Scientist: How can a nanobody's loops grip a largely helical surface, covering its greasy patches while finding partners for the charges between them? The target is a DUF4111 domain-containing protein from Streptomyces, possibly just one domain of it.

Target: MPAEDVARAVVAGVPGLLGELAEDTRNVLLTLARAWVTLDTGAVVPKGAAAGWALGRLPGEHRPALAHAREVYLGEAEENWGRVGPGRVADCAAYLAGRVRELAPGSG

Starting nanobody: EVQLQASGGGLVQAGGSLRLSCAASRSLFVLKEMGWYRQAPGKQRELVASIDFFGDTDYPDSVKGRFAISRDNAENTVYLQMNSLKPEDTAVYYCNTVGFKRRSFWGQGTQVTVSS

Predicted starting complex, target first:
């Protein structure tokens, strides 16, 4: 399958994924990180590694939400999105979605 | 519209194998975690395999090591390889999305019958 078709399909799915953010926060953030690394590098990696890759590239204000998602996924922390805050979660998701959209063919 | 069409079931002897397939619409498939569920008579429907869009899988202990889920994102299709089948695996098998809000039609499923 051509890489452009994969990227277009992934980007088309982002709005639906974001619609699940409040109810499935960890999975949405990790999936966006995986989409980002996959479209940027062409490689598919486990959720923990994808989150690690993205954390090294995020502005500091967006790191807490993704770091929490990664820690919970790896069994290193108890899931608590109230501690992160819904505004910070939403801002992180929007930033990740933006990076994914920028990798679509024909994006400006 | 939405199509979750499972196929590949049948009658098989214990110890045997079957491969199920499920075609989904692109809107149900892209970036979604997909799963295989089964329902035996008088039992609740249970998840027996899941796979996210990028390939991470999960299984309950009852089928781990015997069942393998895979997906073909170009064809919007998910598969279940079932090996070392036991009579207790007898059920109707369904595919659907995995997540908090599953609004999709379940479809008819595909019958798997494992004889002793």
């Amino acid at each position: 399958m051509p890489a452009e078709d994969v990227a277009r399909a992934v980007v088309a799915g982002v709005p639906g994924l974001l619609g699940e953010l409040a109810e499935d926060t960890r999975n949405v953030l990790l999936t966006l990180a995986r989409a980002w690394v996959t479209l940027d590098t062409g490689a598919v990696v486990p959720k923990g590694a994808a989150a690690g890759w993205a954390l090294g590239r995020l502005p500091g204000e967006h790191r807490p939400a993704l770091a929490h998602a990664r820690e919970v996924y790896l069994g290193e922390a108890e899931e608590n999105w109230g501690r992160v805050g819904p505004g910070r979660v939403a801002d992180c998701a929007a930033y990740l979605a933006g990076r994914v959209r920028e990798l679509a063919p024909g994006s400006g | 519209e939405v199509q979750l069409q499972a196929s590949g079931g049948g009658l098989v002897q214990a110890g045997g194998s079957l491969r199920l397939s499920c075609a989904a619409s692109r809107s149900l498939f892209v970036l979604k975690e997909m799963g295989w569920y089964r329902q035996a008579p008088g039992k609740q429907r249970e998840l027996v395999a899941s796979i996210d869009f990028f390939g991470d899988t999960d299984y309950p202990d009852s089928v781990k090591g015997r069942f393998a889920i895979s997906r073909d994102n170009a064809e919007n299709t998910v598969y279940l390889q079932m090996n070392s089948l036991k009579p207790e695996d007898t059920a109707v098998y369904y595919c659907n999305t995995v997540g908090f809000k599953r609004r999709s039609f379940w479809g008819q499923g595909t019958q798997v019958t494992v004889s002793s």

Colleague: Every structure and effect on binding here comes from computation rather than experiment. Numbering runs sequentially along each chain, without an antibody scheme. Changes are always in the binder, and each round builds on the parent, the best design so far.

Scientist: Are V30S and K32Y in CDR1, with R102G in CDR3, predicted to make the binder stick better?

Colleague: No, predicted binding worsens, so the start remains the parent. The changes remove two positive charges and a small hydrophobic group, but neither design has a reliable pose to explain the result.

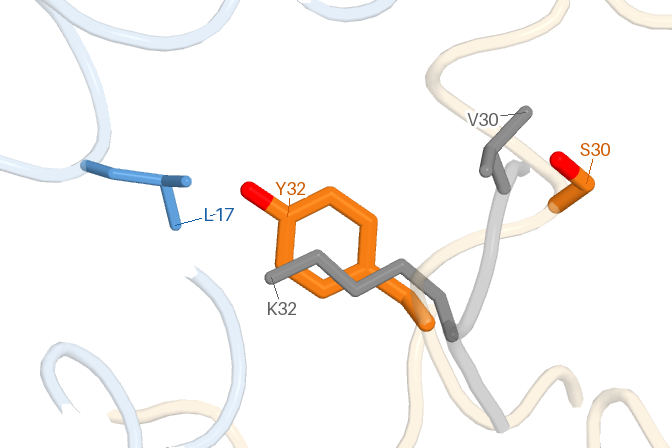
K32Y and V30S near target L17, with the old binder overlaid on the new pose, old side chains gray, new ones orange and target residues blue. In every panel, a dashed line is a polar contact in that particular model; the text follows the consensus of the predictions, so the two can differ.

Scientist: Are L31F, D52E, F54E and F100Y, spread across all three loops, beneficial, detrimental or neutral?

Colleague: Detrimental, by prediction. CDR1 gains an aromatic ring and CDR2 trades one for an acid, but the placement remains too uncertain to say why this hurts.

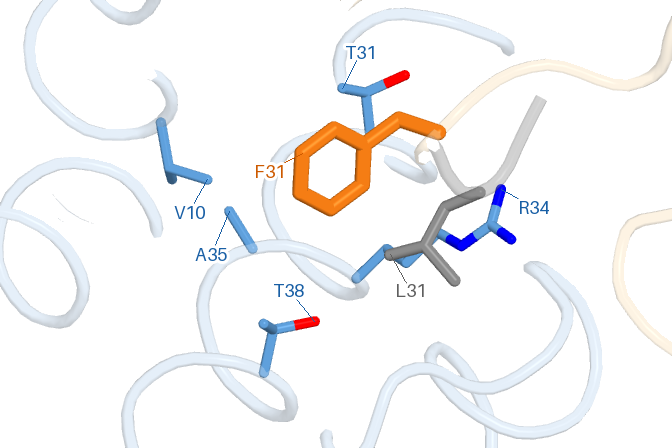
L31F near target V10, T31 and R34, with the old binder overlaid on the new pose.

Scientist: Would a variant with V30N, F54L, D56E and R103L be expected to outcompete the parent?

Colleague: Yes, plausibly, and it becomes the parent, now with a defined pose. In CDR1, N30 rests against target G13 and hydrogen-bonds to its backbone, which glycine leaves accessible. In CDR2, L54 packs against target T38 and V44, a reasonable setting for leucine, and E56 also leans on that valine. L103 makes no lasting contact. No single change can claim the gain.

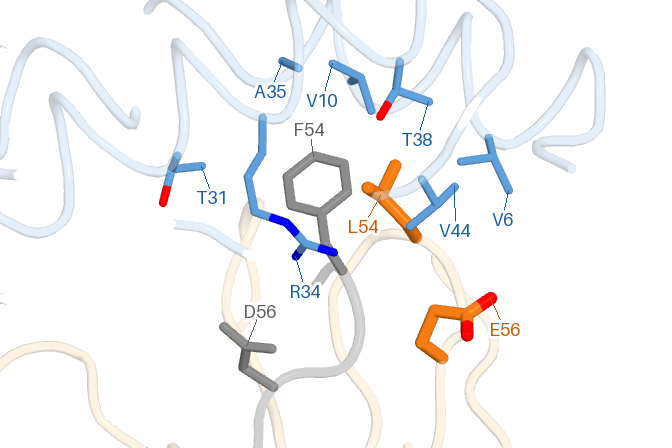
F54L and D56E near target R34, T38 and V44.

Scientist: Would N30V, D52A, F100S and K101R raise or lower predicted binding?

Colleague: They are predicted to lower it sharply, with no dependable pose left. In the parent, N30 bonds to target G13 and D52 forms a salt bridge with target R34, and neither valine nor alanine can do those jobs. CDR3 also alters F100, which lies against target L17, D24 and N27, and K101, whose backbone bonds to target D24.

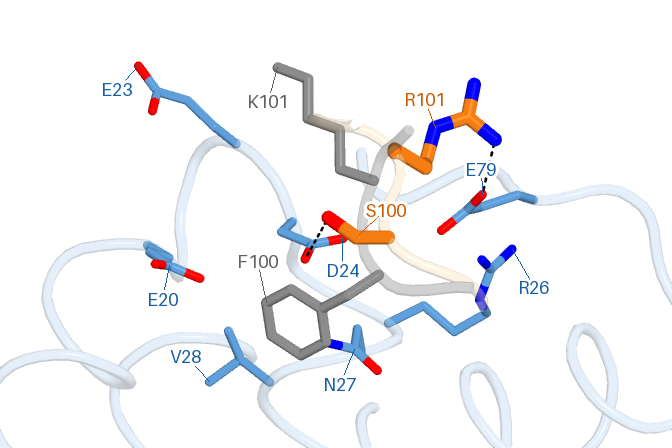
F100S and K101R near target E23, D24 and N27.

Scientist: Is the binder expected to hold better with N30F, L31A, K32T and D52L?

Colleague: No, modelled binding is far worse, and the pose dissolves. The parent's L31 covers target V10, G13 and L17, a nonpolar patch that alanine would fill poorly. The K32 salt bridge to target E20 goes too, along with the polar groups of N30 and D52. Any of these could matter.

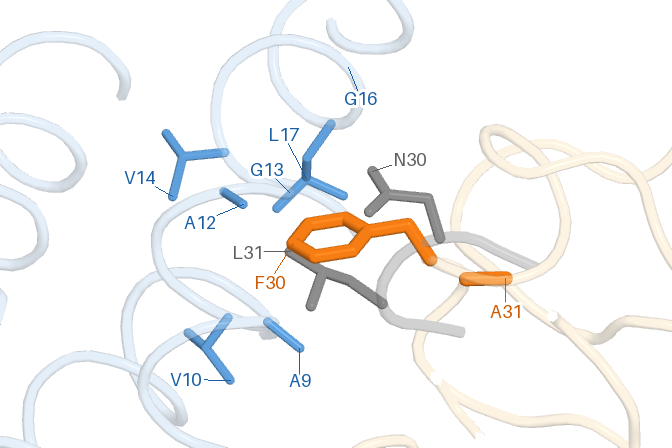
N30F and L31A near target V10, G13 and L17, overlaid on the parent's pose.

Scientist: How would you label D52S, L54F, G99K and K101S?

Colleague: Detrimental in the prediction, with no clear placement. Serine lacks D52's charge for target R34, and phenylalanine may fit less well than L54 beside target T38 and V44. The parent's G99 and K101 bond to target N27 and D24 through their backbones, so those substitutions are harder to interpret.

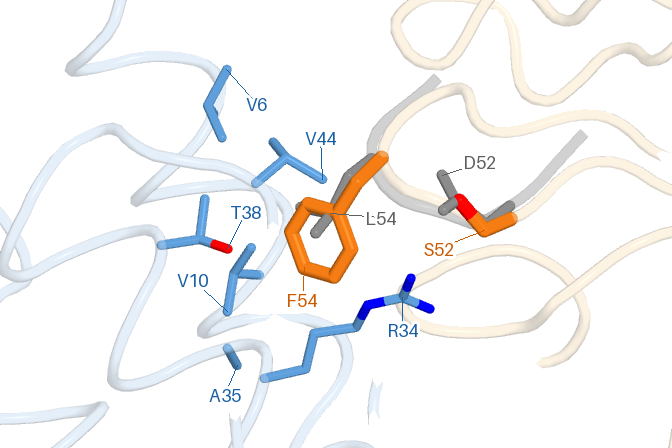
L54F and D52S near target R34, T38 and V44.

Scientist: Would G99H, K101R and S104D, all in CDR3, be expected to beat the parent?

Colleague: No, plausibly they would lose. The parent's backbone bonds from positions 99 and 101 could in principle survive new side chains, and S104 has no steady partner. The variant lacks a trustworthy pose, so the contacts leave the decline unexplained.

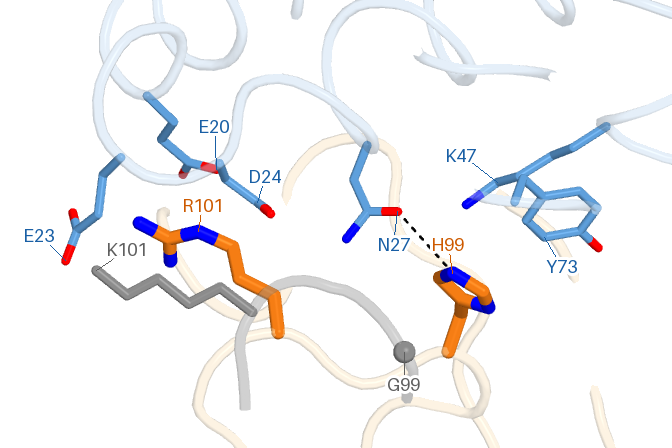
K101R and G99H near target E23, D24 and N27.

Scientist: Which way would S27I, F53Y, E56Y and F100Y move predicted binding?

Colleague: Far down, most likely, and the pose is lost. The parent's F53 sits against target V10 and T31, where an added hydroxyl may lack room or a partner. Tyrosines also replace E56 at target V44 and F100 near target L17, while S27 only grazes target E20.

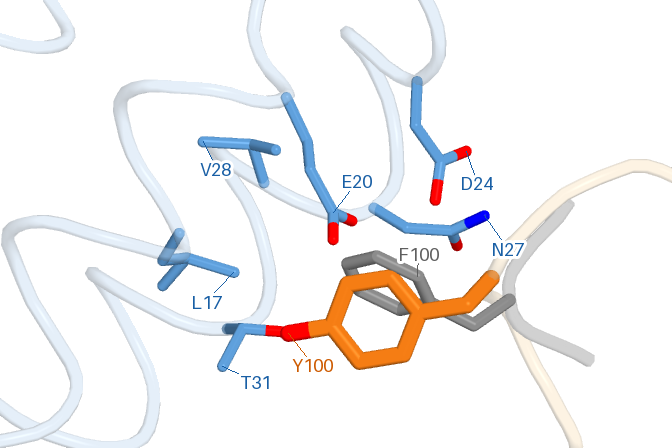
F100Y near target L17, D24 and N27.

Scientist: Do D52E, F53R, L54W and F100L improve the modelled grip?

Colleague: No, the predicted grip is much weaker, with no settled pose. Arginine puts a charge where F53 meets target V10, tryptophan may crowd L54's spot, and glutamate keeps D52's charge but changes its reach toward target R34. Leucine's effect in F100's place can't be separated from these.

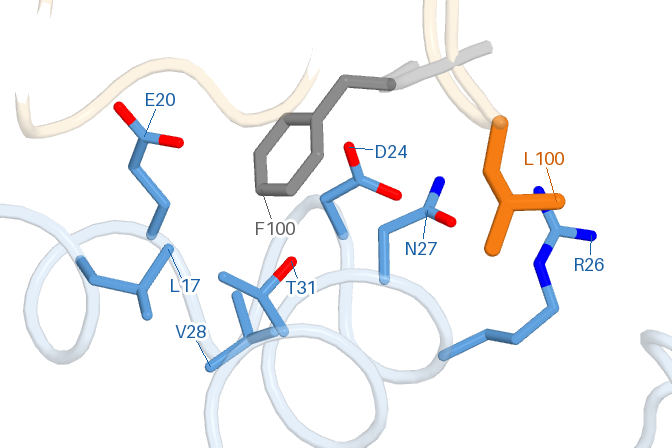
F100L near target L17, D24 and N27, overlaid on the parent's pose.

Scientist: What label fits K32Y, F53W, E56D and G99F?

Colleague: Strongly detrimental, as computed, and no convincing pose emerges. Tyrosine cannot reproduce K32's salt bridge to target E20, and tryptophan may be too large for F53's place by target V10. The side chain meeting target V44 also shortens, and position 99 gains bulk near target N27.

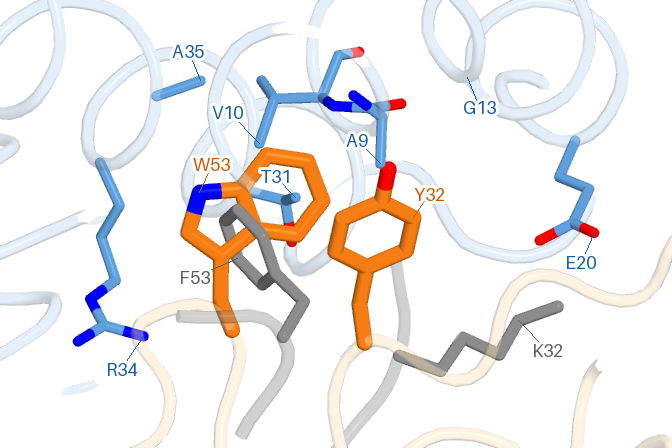
F53W and K32Y near target V10, E20 and T31, overlaid on the parent's pose.

Scientist: Could S27Q, D52P, L54R and G99T outcompete the parent?

Colleague: No, they are predicted to lose by a wide margin. Proline removes the acid facing target R34 and constrains CDR2, while arginine replaces L54's nonpolar packing with a potentially repulsive charge nearby. With the placement unresolved, that is inference, and the changes near target E20 and N27 may contribute.

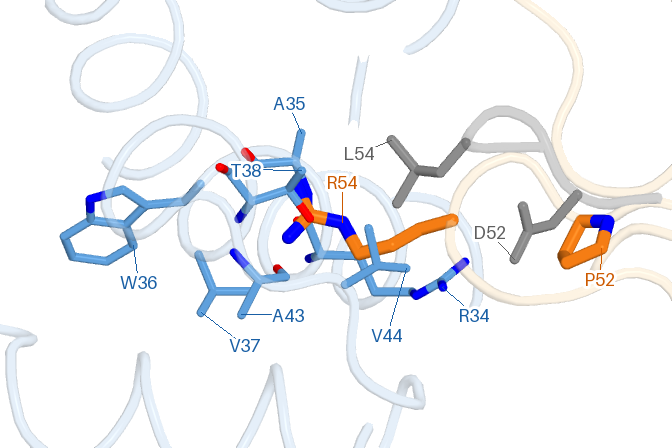
L54R and D52P near target R34, T38 and V44, overlaid on the parent's pose.

Scientist: Would V98L, G99H, F100E and K101R raise or lower expected binding?

Colleague: They are predicted to raise it greatly, making this the new parent. Where G99 offered a backbone bond to target N27, H99 packs against target N27 and D24 and hydrogen-bonds to the latter. R101 bonds to the backbone of target E23, replacing K101's link to target D24. E100 gives up F100's packing and just brushes target R26. L98 has no steady contact, while framework N73 now meets target A9.

Histidine and arginine suit this acidic stretch, yet the same pair lost alongside S104D. Their value seems to depend on the surrounding loop.

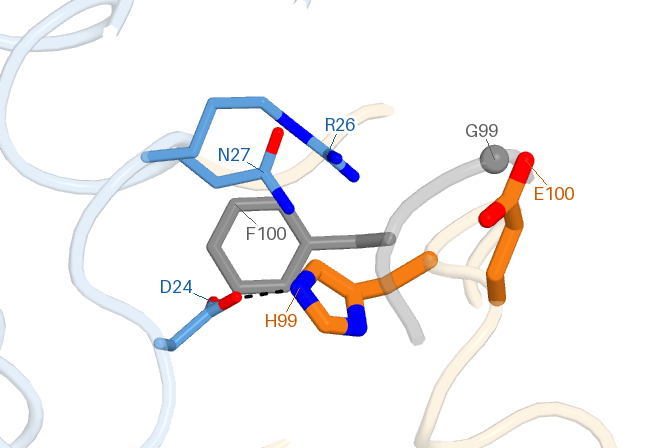
F100E and G99H near target D24, R26 and N27, with the old binder overlaid on the new pose.

Scientist: Are N30L, D52E and E56D predicted to help it stick?

Colleague: No, predicted binding falls steeply and the pose becomes uncertain. Leucine cannot make N30's hydrogen bond to target G13. Both acids keep their charge but change length, which may misplace them against target R34 and V44.

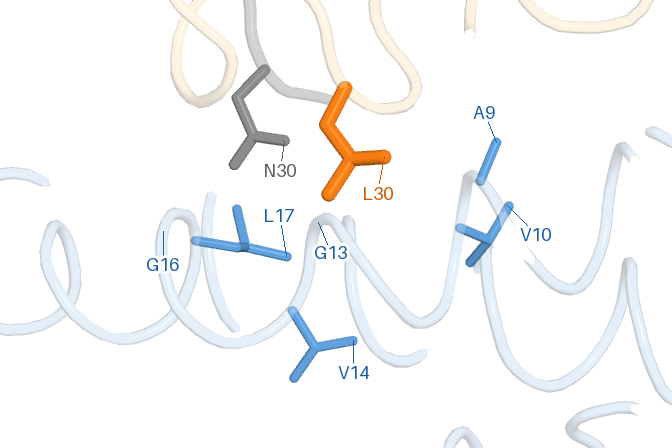
N30L near target V10, G13 and L17.

Scientist: Are R26K, L54T and E56S beneficial, detrimental or neutral?

Colleague: Very detrimental in the model, leaving no reliable pose. The binder's R26 hydrogen-bonds to the backbone of target A12, which lysine may not reproduce. Threonine and serine offer less surface than L54 and E56, possibly leaving target V44 poorly covered.

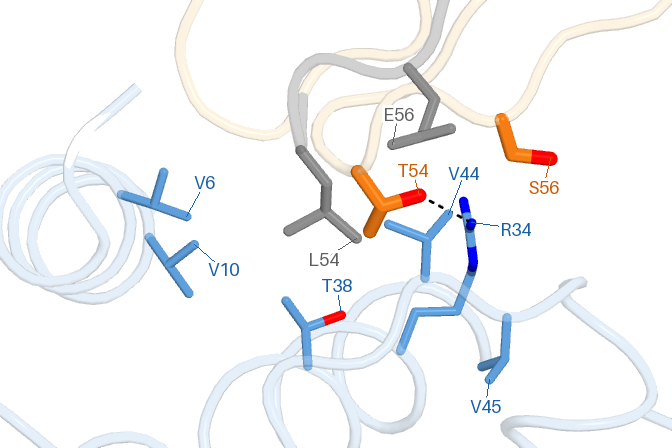
L54T and E56S near target T38 and V44.

Scientist: Would N30T, L54F, E56D and E100G be expected to win against the parent?

Colleague: No, plausibly they would lose heavily, and the pose shifts. F54 extends its packing to target R34 and A35, D56 trades target V44 for a salt bridge with target R34, and binder E33 pairs with target K47. G100 hardly touches anything. But T30 meets target G13 without the hydrogen bond, K32 loses target E20, F53 leaves target T31, and N73 leaves target A9. The new contacts apparently don't repay those losses.

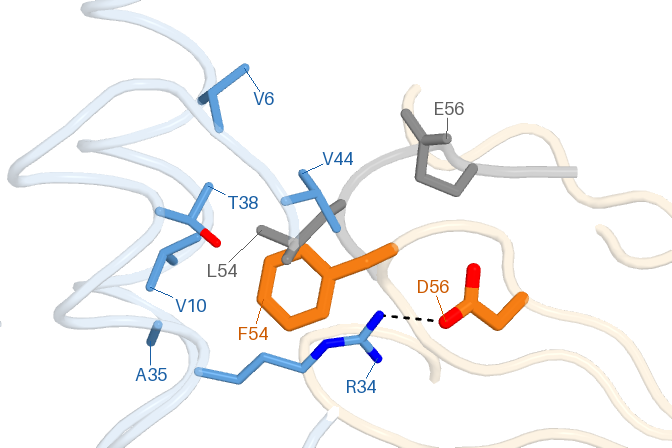
L54F and E56D near target R34, T38 and V44.

Scientist: Should predicted binding rise or fall with N30I, K32Y, D58N and L103R?

Colleague: Fall a long way, most likely, with no firm placement. D58 and L103 have no steady partners, so suspicion rests on CDR1, which loses the groups that bond to target G13 and E20.

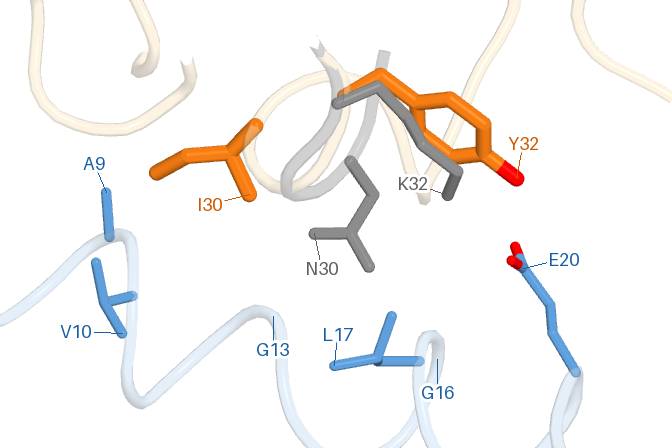
N30I and K32Y near target G13 and E20, overlaid on the parent's pose.

Scientist: Is it expected to stick better with S27D, L31G and R101K?

Colleague: No, computed binding is far worse. G31 makes a backbone bond to target N27 but gives up leucine's packing on target V10, G13 and L17. K101 loses arginine's hold on target E23, and D27, like serine, only skims target E20. Although K32 gains a salt bridge to target D24, N30 slips from target G13 to G16 and L54 leaves target V44. Removing leucine may unseat the neighboring contacts.

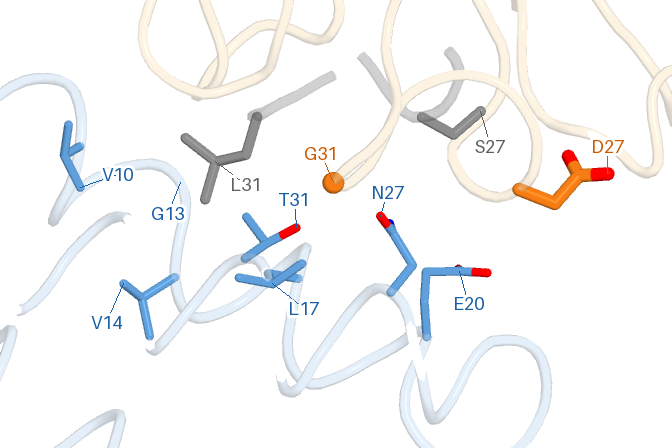
L31G and S27D near target V10, G13, L17 and E20.

Scientist: Which label goes to R102H, L103R and S104D?

Colleague: Beneficial, by prediction, and all three are kept. R102's salt bridge to target E20 disappears, and none of the new residues touches the target steadily. Elsewhere, L54 gains packing on target R34, and R101 on target D24. An indirect effect on loop shape is possible, but the contacts don't establish a cause.

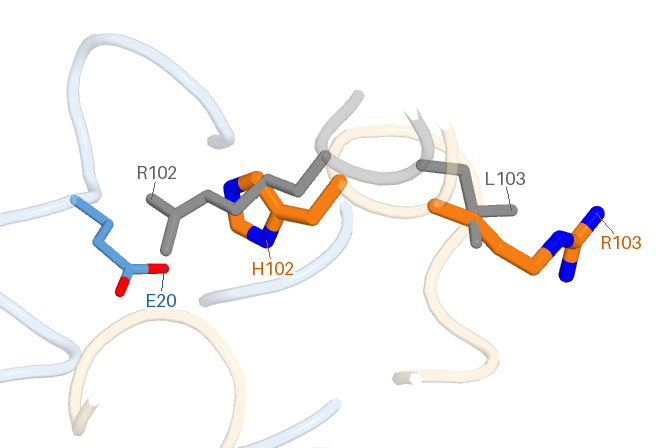
R102H and L103R near target E20.

Scientist: Which design is best overall?

Colleague: That one, combining the changes from rounds three, twelve and eighteen. Its predicted binding is far better than the start's, with moderate confidence in the interface.

Final nanobody: EVQLQASGGGLVQAGGSLRLSCAASRSLFNLKEMGWYRQAPGKQRELVASIDFLGETDYPDSVKGRFAISRDNAENTVYLQMNSLKPEDTAVYYCNTLHERHRDFWGQGTQVTVSS

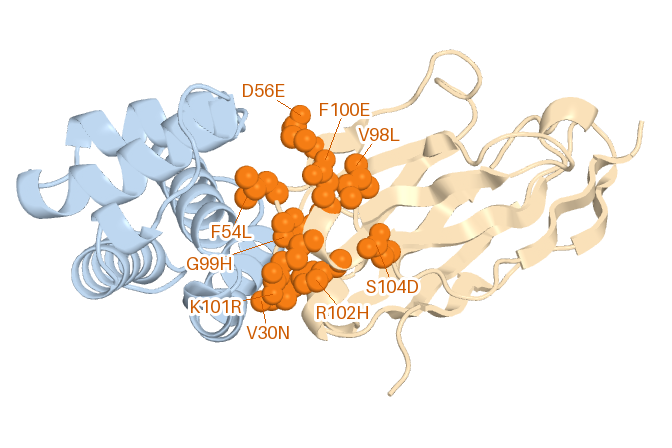
The final complex, with the target pale blue, the binder pale orange and side chains differing from the start as orange spheres.

Scientist: What does this target want from a binder?

Colleague: The predictions favor a hydrophobic center with well-placed polar partners around it, though every round combines changes, so individual roles are inferred. L31 covers target V10, G13 and L17, F53 meets target V10, T31 and A35, and L54 lies against target R34, T38 and V44, with E56 also on that valine. Around them, the favored side chains are asparagine at 30 for target G13's backbone, lysine at 32 for target E20, and aspartate at 52 for target R34. In a suitable CDR3, H99 hydrogen-bonds to target D24 and R101 forms a salt bridge with target E23.

The predictions argue against hydrophobic residues at 30, shrinking L31, adding bulk or charge at 53 and 54, and removing or lengthening the acid at 52. They also disfavor gaining new contacts at the cost of these established ones.